Design review of a minibinder against a LuxR-like autoinducer-binding protein

The target was a transcription factor LuxR-like autoinducer-binding domain-containing protein from Alphaproteobacteria, possibly represented here by a single domain. Its site was a largely hydrophobic sheet surface bordered by helices and loops.

Target sequence: MTMSASNPTTAETFASFEDATQYLEKMCRVLGVRNLSYWSLTVIDGVPDQVTWIATYDPAYMAHYMNAHTPLGDPAFEHLGEKPQVIDWSELNAVDGTSERITAQATRYGIAKHGLSYPFRDGTKRQIMFSVNVECSDEDWPREKARVIGMFCGFAHAFHARVRPLVDARRAAA

Starting binder, 65 residues: SERERKEEKLLKWLQKQVAKEYGDVEEVNSVKSLEDLLDFVPEKGLSPPIFIFVFMMILFFKYFN

The predicted pose of the binder on its target:
């Protein structure tokens, strides 16, 4: 008997970005949603350094976009009041009608217009955005939103913890 | 203002990312706001990855800055 009961692992990492993508595709089916995406922005000295993403959008169009240095600064939400914990795309508070622009453009690209984004930080330099899209009518969206939002934030944190070693390894190899 | 300076820097950075895919296009390089960049649809179109990339960077900026 060479195997005893193993210690429970506190984190189960993905072997590859492809495995992480396949996991998100499975979870789209489990959660009954159209798309899931994970975005990691690494910030060094207040400047975005790298952008990494894992998404279930059409693979033929998915590409990693460039590492680039861009100065960033103070919060953008000053004029919008308190920041929401989860961003509903249809409720983006923009003076210039940002939500209508976003949903119109998403529809042109075949992306379901009803989306939620959950932003959070991991330390002082890493900003995360986890997003979900649901294919449904405007009339059904309040019910669909209520259905997904309860599990969405916890899922986002769990997925980030599991994918972070892959993201860190890619950054170190760059 | 400082926010306006940061928006301009992000806009320039995003214009460079779009230019990597499409080359320099005067309509893209002349826009004055982050949201107006999302309205750009060249004759052959922004690909879905570029649209989503630009949209997500704008969400990051609006939320964290």
């Amino acid at each position: 008997m060479t195997m005893s009961a193993s210690n429970p692992t506190t984190a189960e990492t993905f072997a590859s970005f492809e495995d992480a993508t396949q996991y998100l595709e499975k979870m789209c089916r489990v959660l009954g949603v159209r798309n899931l995406s994970y975005w990691s922005l690494t910030v060094i000295d207040g400047v975005p350094d790298q952008v990494t993403w894992i998404a279930t959008y059409d693979p033929a169009y998915m590409a990693h976009y460039m590492n680039a240095h861009t100065p960033l600064g103070d919060p953008a939400f000053e004029h919008l009041g308190e920041k929401p914990q989860v961003i509903d795309w249809s409720e983006l508070n923009a003076v210039d009608g940002t939500s209508e622009r976003i949903t119109a453009q998403a529809t042109r690209y075949g992306i379901a217009k009803h989306g939620l984004s959950y932003p959070f930080r991991d330390g002082t330099k890493r900003q995360i955005m986890f997003s979900v899209n649901v294919e449904c009518s405007d009339e059904d969206w309040p019910r669909e939103k209520a259905r997904v939002i309860g599990m969405f934030c916890g899922f986002a944190h769990a997925f980030h913890a599991r994918v972070r070693p892959l993201v860190d390894a890619r950054r170190a190899a760059a | 203002s400082e926010r306006e300076r940061k928006e301009e820097k992000l806009l320039k950075w995003l214009q460079k990312q779009v230019a990597k895919e499409y080359g320099d296009v005067e309509e893209v390089n002349s826009v004055k706001s982050l949201e107006d960049l999302l309205d750009f649809v060249p004759e052959k179109g922004l690909s879905p990855p570029i649209f989503i990339f630009v949209f997500m960077m704008i969400l990051f900026f609006k939320y964290f800055n």

All structures and outcomes here were computed, so each change in binding is a prediction and not a measurement.

At the start, the binder's fourth helix lay against target Trp39, Tyr57, Met129 and their neighbours, while its third helix formed salt bridges with target Arg101. Each step made one or two swaps in the baseline, the best design so far. Swaps were carried forward only where stated.

1. Phe53Leu replaced a fourth-helix ring that rested on target Val51. The swap was predicted to be tolerated, with no real gain. Leu53 only grazed target Trp39 and Trp53, which suggested that the ring had contributed little in this pose.

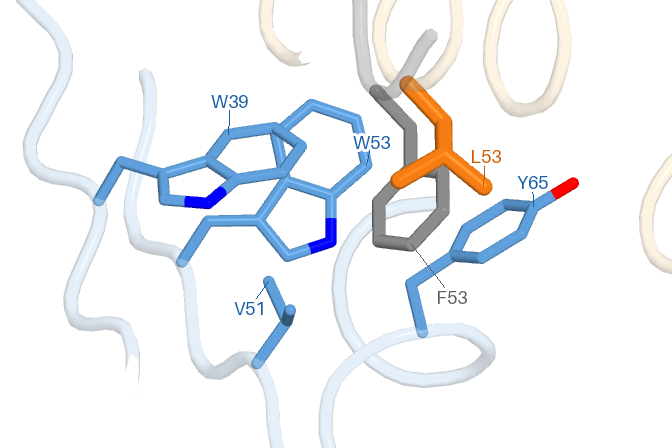
Phe53Leu, with the old side chain in gray, the new one in orange, and target Trp39, Val51, Trp53 and Tyr65 in blue. Each close-up shows one of several predicted models, with close polar atoms joined by dashes; the discussion ignores those that don't recur across predictions.

2. Pro48Ile changed a residue near the beginning of the fourth helix that touched target Tyr61 and Tyr109. Predicted affinity rose sharply, and this became the baseline. Ile48 kept only the Tyr109 contact, but the binder shifted, and its first-helix Arg5 and Lys9 formed salt bridges with target Asp45. Trading the rigid proline for a longer hydrophobic side chain may have let the whole binder settle better.

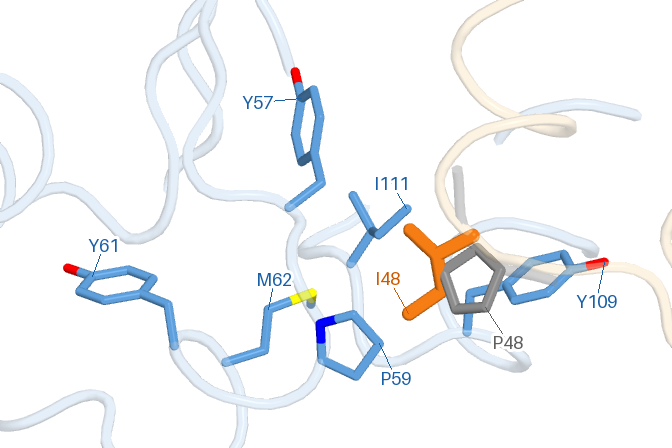
Pro48Ile beside target Tyr57, Tyr61, Tyr109 and Ile111.

3. Met56Ala shortened a side chain midway along the fourth helix that lay against target Trp39. The variant came out behind in the prediction. Ala56 still reached Trp39, but the binder moved and lost its salt bridges to target Asp45. A methyl group was probably too small to hold the helix in place.

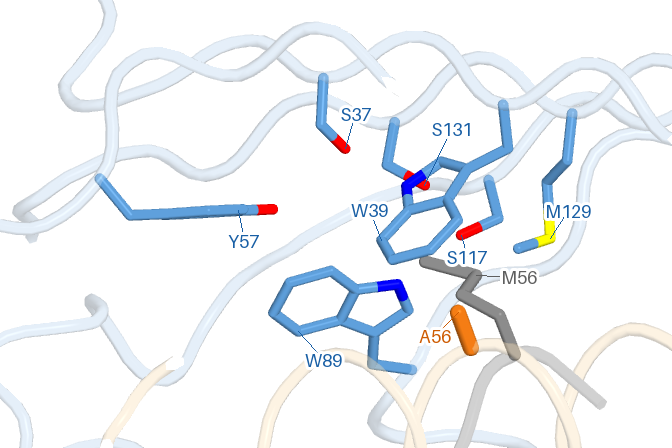
Met56Ala among target Trp39, Trp89, Met129 and Ser131.

4. Arg5His altered a first-helix residue that formed a salt bridge with target Asp45. Predicted binding was essentially unchanged. His5 found no lasting partner, so that bridge appeared dispensable, perhaps because binder Lys9 still paired with the same aspartate.

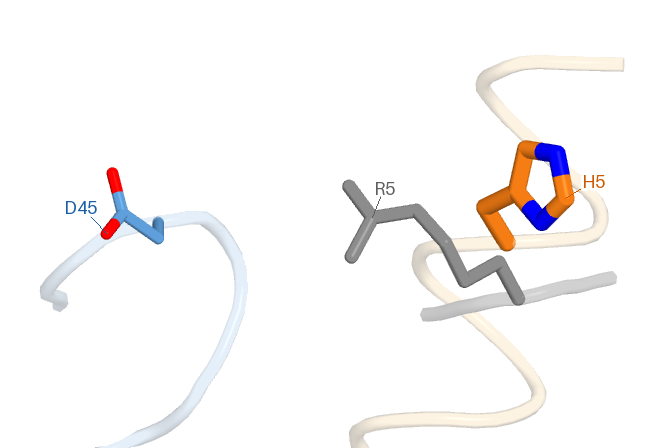
Arg5His near target Asp45.

5. Lys9Tyr and Tyr63Gln were made together. Lys9 had paired with target Asp45 and touched Val47, while fourth-helix Tyr63 had hydrogen-bonded to target Gln85 and rested on Ile87 and Pro119. The pair was predicted to be severely damaging. The binder could no longer be placed reliably. Losing the charge, the ring or both could have been responsible.

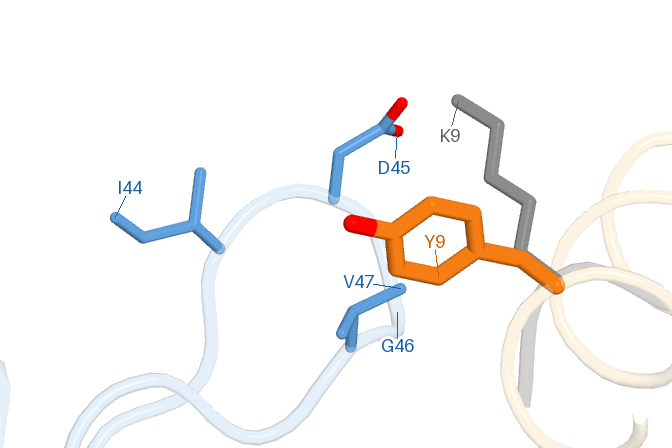
Lys9Tyr, with the variant laid onto the earlier design's pose, near target Asp45, Gly46 and Val47.

6. Ile52Tyr enlarged a fourth-helix residue seated against target Trp39, Tyr57 and Ile111. The swap was predicted to weaken binding. Tyr52 kept those neighbours and added target Trp53, so lost contacts were not the explanation. The space may have suited a compact aliphatic group better than a ring bearing a hydroxyl.

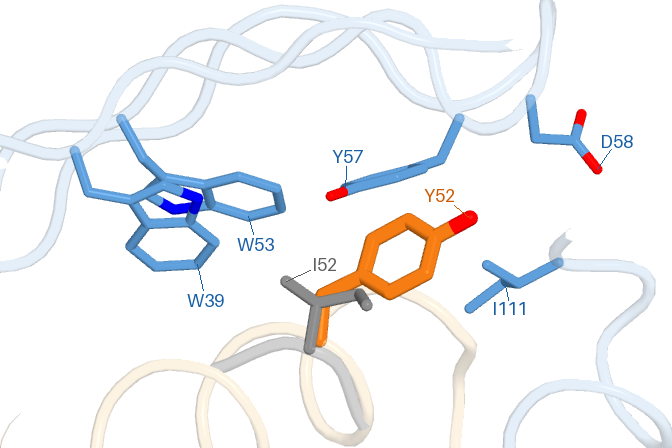
Ile52Tyr among target Trp39, Trp53, Tyr57 and Ile111.

7. Ile48Tyr and Phe60Thr changed opposite ends of the fourth helix. Ile48 had touched target Tyr109, and Phe60 had covered the target's sheet at Trp39, Leu41, Gln127, Ile128 and Met129. Predicted affinity fell steeply. No dependable pose emerged. A small, polar threonine probably could not cover that patch, although Tyr48 may have shared the blame.

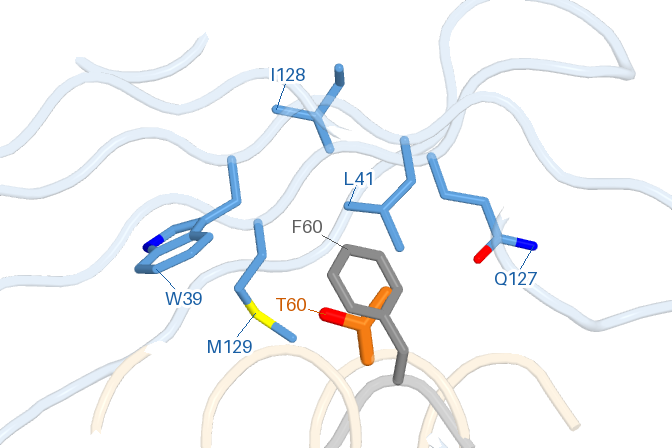
Phe60Thr with target Trp39, Leu41, Gln127, Ile128 and Met129.

8. Met56His put a polar ring where methionine had leaned on target Trp39. It came out ahead in the prediction and joined the baseline. His56 hydrogen-bonded to target Trp39 and Ser131 and nestled against both, as well as Met129. It likely filled the space while satisfying polar groups within an otherwise greasy surface.

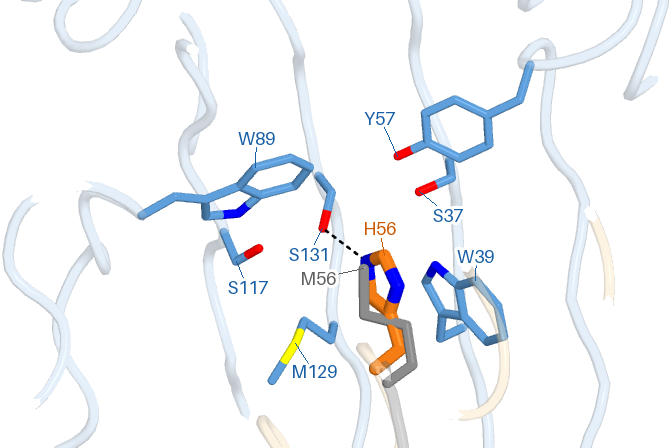
Met56His among target Ser37, Trp39, Met129 and Ser131.

9. Lys32Ser, in a loop, and Pro49Gln, early in the fourth helix, replaced residues with no persistent target contact in the baseline. Together they were predicted to strengthen binding, and both were carried forward. Ser32 stayed off the target, while Gln49 met target Trp53. That contact or the removal of proline was a plausible cause, but neither swap was tested alone.

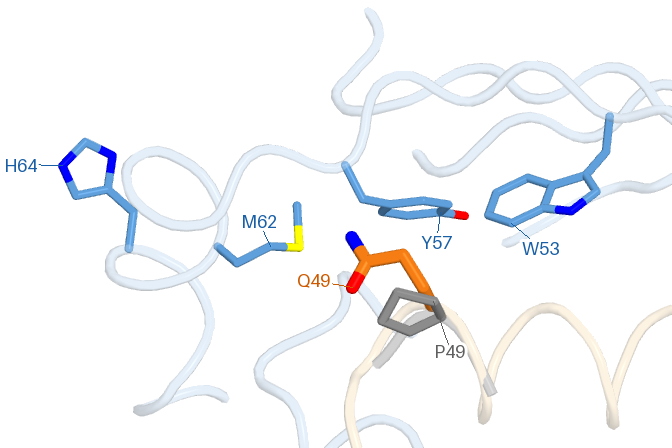
Pro49Gln near target Trp53, Tyr57, Met62 and His64.

10. Phe60Lys and Phe64Tyr changed rings a helical turn apart. Phe60 had occupied the target patch around Leu41 and Met129, and Phe64 had touched target Pro119, Arg121 and Gln127. The variant scored far below the baseline in the prediction. In a shifted pose, Lys60 met target Phe77 and Met129, and Tyr64 met target His79, Leu80 and Pro119. A charge probably suited the hydrophobic patch poorly, though the effect of Tyr64 could not be separated.

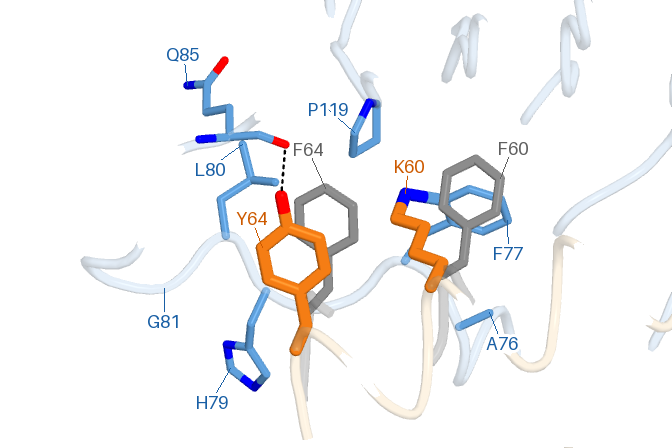
Phe60Lys and Phe64Tyr, with the old binder laid onto the new pose, near target Phe77, His79, Leu80 and Pro119.

11. Ile48Pro restored the starting residue where isoleucine by now touched target Tyr57, Tyr109 and Ile111. Predicted affinity fell. Pro48 reached only Tyr109, supporting the idea that a longer aliphatic side chain filled this corner better.

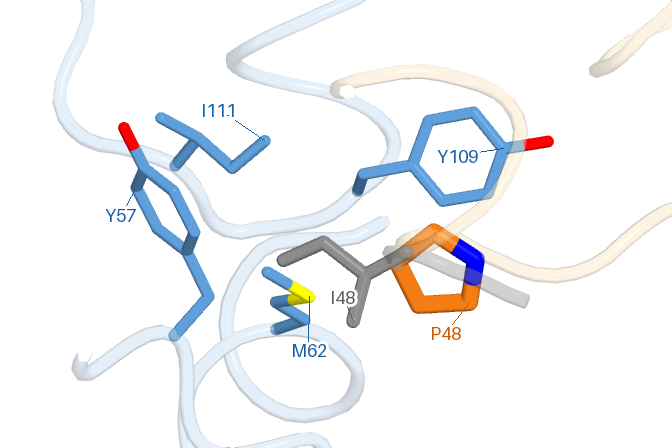
Ile48Pro beside target Tyr57, Met62, Tyr109 and Ile111.

12. Leu59Phe and Lys62Glu both lay in the fourth helix, where Leu59 had touched target Leu92 and Met129 and Lys62 had no regular partner. The combination was predicted to weaken binding greatly. Phe59 added target Ile87, Trp89 and Ser117, and Glu62 touched target Leu92, but the binder moved and its Lys9 lost target Asp45. The larger ring may have pushed the helix out of place, or the charge reversal may have hurt.

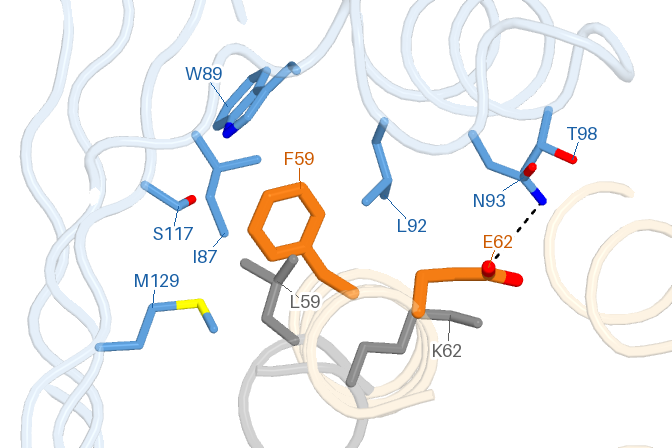
Leu59Phe and Lys62Glu among target Ile87, Trp89, Leu92, Ser117 and Met129.

13. Ile48Leu moved the branch point of the side chain facing target Tyr57, Tyr109 and Ile111. The prediction put it about level with the baseline, and isoleucine stayed. Leu48 reached the same residues, so size and hydrophobicity seemed to matter more than exact shape.

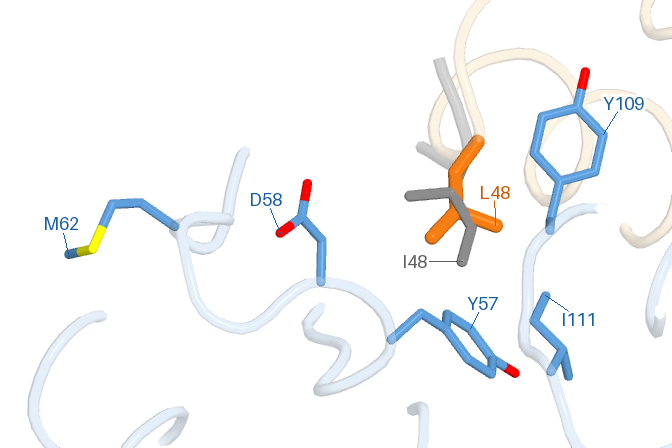
Ile48Leu beside target Tyr57, Tyr109 and Ile111.

14. Ile52Val trimmed a carbon from a residue lying against target Trp39 and Tyr57. Predicted affinity held roughly steady, and the baseline was unchanged. Val52 kept both contacts, suggesting that a small branched side chain was enough.

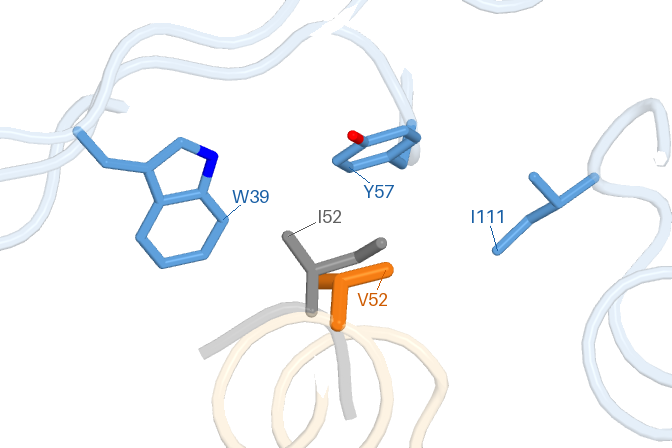
Ile52Val with target Trp39, Tyr57 and Ile111.

15. Ile48Ala and Gln49Glu changed adjacent residues, the first touching target Tyr57, Tyr109 and Ile111, the second target Trp53. The pair came out behind in the prediction. Both new residues made backbone hydrogen bonds to target Tyr61, but Ala48 kept only Tyr109 of its old neighbours, and Glu49 left Trp53 for Tyr61. Reduced hydrophobic packing or the new charge could have accounted for the decline.

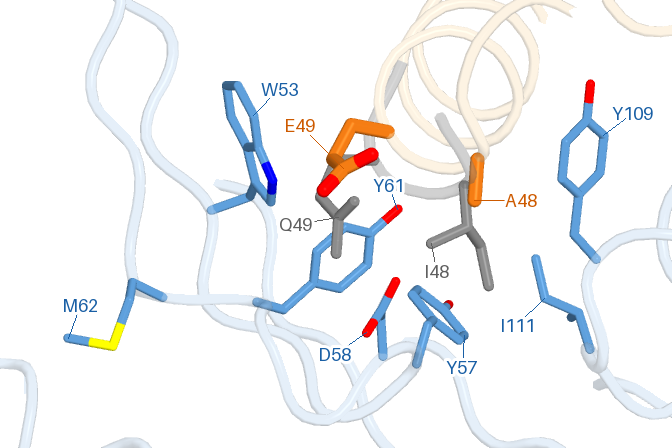
Ile48Ala and Gln49Glu near target Trp53, Tyr57, Tyr61 and Tyr109.

16. His56Trp enlarged the ring that hydrogen-bonded to target Trp39 and Ser131 and touched Met129. A large fall in predicted affinity followed. Trp56 reached further, to target Trp89 and Ser117, but the hydrogen bonds vanished and the binder shifted away from target Asp45. With alanine and methionine also behind histidine, the position appeared to need both moderate size and well-placed polar atoms.

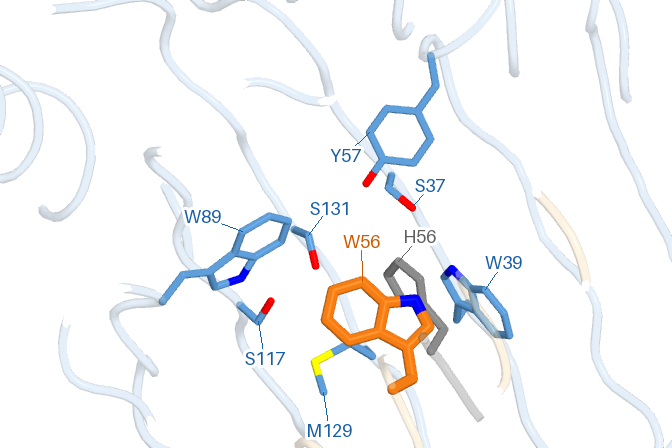
His56Trp among target Trp39, Trp89, Ser117, Met129 and Ser131.

17. Phe60Leu put an aliphatic side chain in place of the ring covering target Trp39, Leu41 and Gln127 through Met129. It was predicted to be damaging. Leu60 touched only target Leu80 and Met129, in a shifted pose that broke binder Lys9's salt bridge. Hydrophobicity alone seemed insufficient, and the broad ring probably anchored this end of the helix.

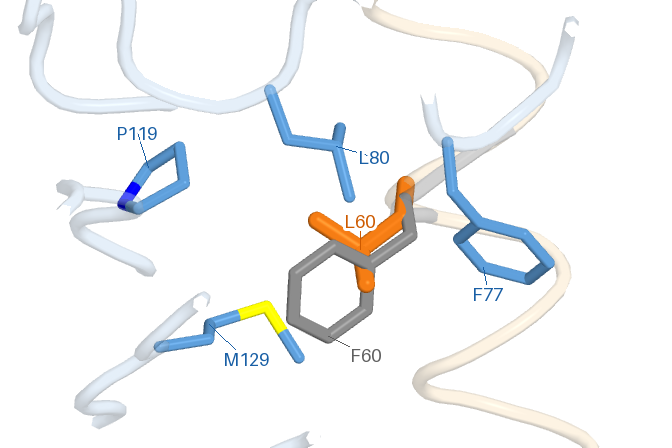
Phe60Leu, with the old binder laid onto the new pose, near target Phe77, Leu80, Pro119 and Met129.

18. Pro42His changed a third-helix residue resting on target Gln105 and Tyr109. In the prediction it scored below the baseline. His42 kept both contacts and added target Arg108, while binder Gln49 lost target Trp53. These small differences did not clearly explain the result.

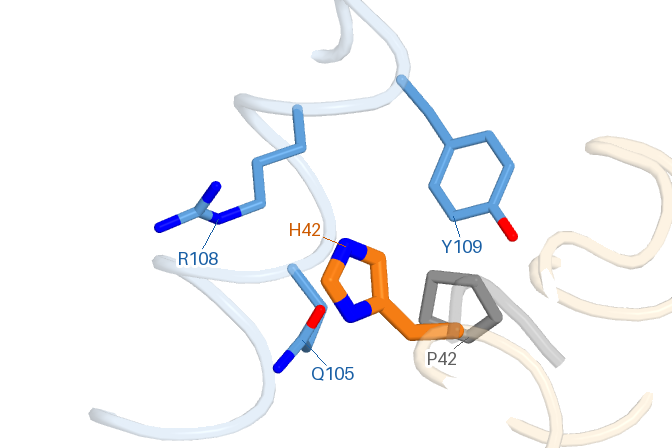
Pro42His beside target Gln105, Arg108 and Tyr109.

19. Ile52Trp and Lys62Arg replaced one residue touching target Trp39 and Tyr57 and another with no stable contact. Predicted affinity fell. Trp52 added target Trp89 and Ile111, and Arg62 formed a salt bridge with target Asp96, but binder Ile48 and Phe51 lost target Tyr57 and Ile111, respectively. Crowding at position 52 would fit the earlier tyrosine result, although Arg62 was not tested alone.

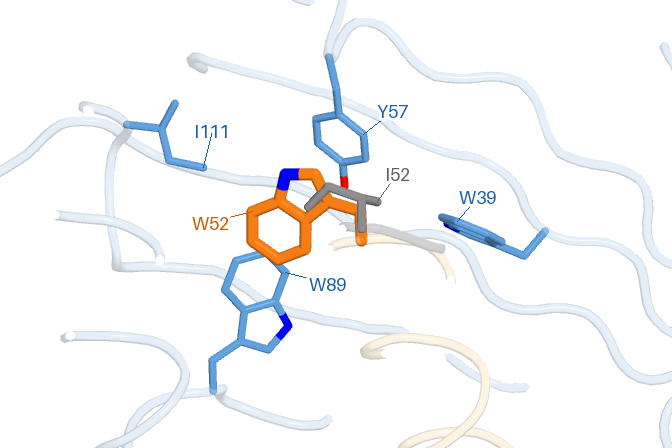
Ile52Trp among target Trp39, Tyr57, Trp89 and Ile111.

The best design overall was the baseline set in step 9, carrying Lys32Ser, Pro48Ile, Pro49Gln and Met56His. It came out far ahead of the start in the prediction, with a confidently modelled interface.

Final binder: SERERKEEKLLKWLQKQVAKEYGDVEEVNSVSSLEDLLDFVPEKGLSIQIFIFVFHMILFFKYFN

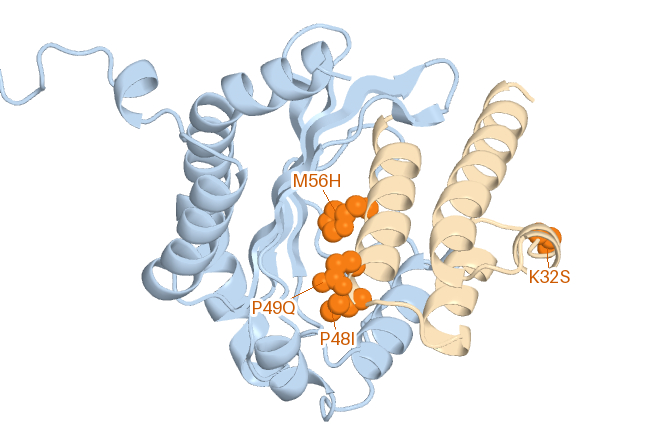
The whole final complex, with the target in pale blue, the binder in pale orange and the side chains that differ from the start as orange spheres.

The predictions favored a binder whose fourth helix carried the interface, with closely fitted hydrophobic side chains around a hydrogen-bonding histidine. Binder position 56 did best with that histidine facing target Trp39 and Ser131, and position 60 with phenylalanine across the target's sheet near Leu41 and Met129. Position 48 suited isoleucine or leucine against target Tyr57, Tyr109 and Ile111, and position 52 suited isoleucine or valine against target Trp39 and Tyr57. Support for binder Gln49, Leu59, Tyr63 and Phe64 came only from paired swaps. At the edges, the favored pose paired binder Lys9 with target Asp45, and binder Asp36 and Asp39, never varied, with target Arg101.

The predictions disfavored proline at binder position 48, large aromatics at 52, alanine or tryptophan at 56, histidine at 42 and loss of the ring at 60. Extra contacts from a bulkier residue were a poor guide to predicted affinity, and any shift that pulled the binder's first helix off target Asp45 went with weaker predicted binding.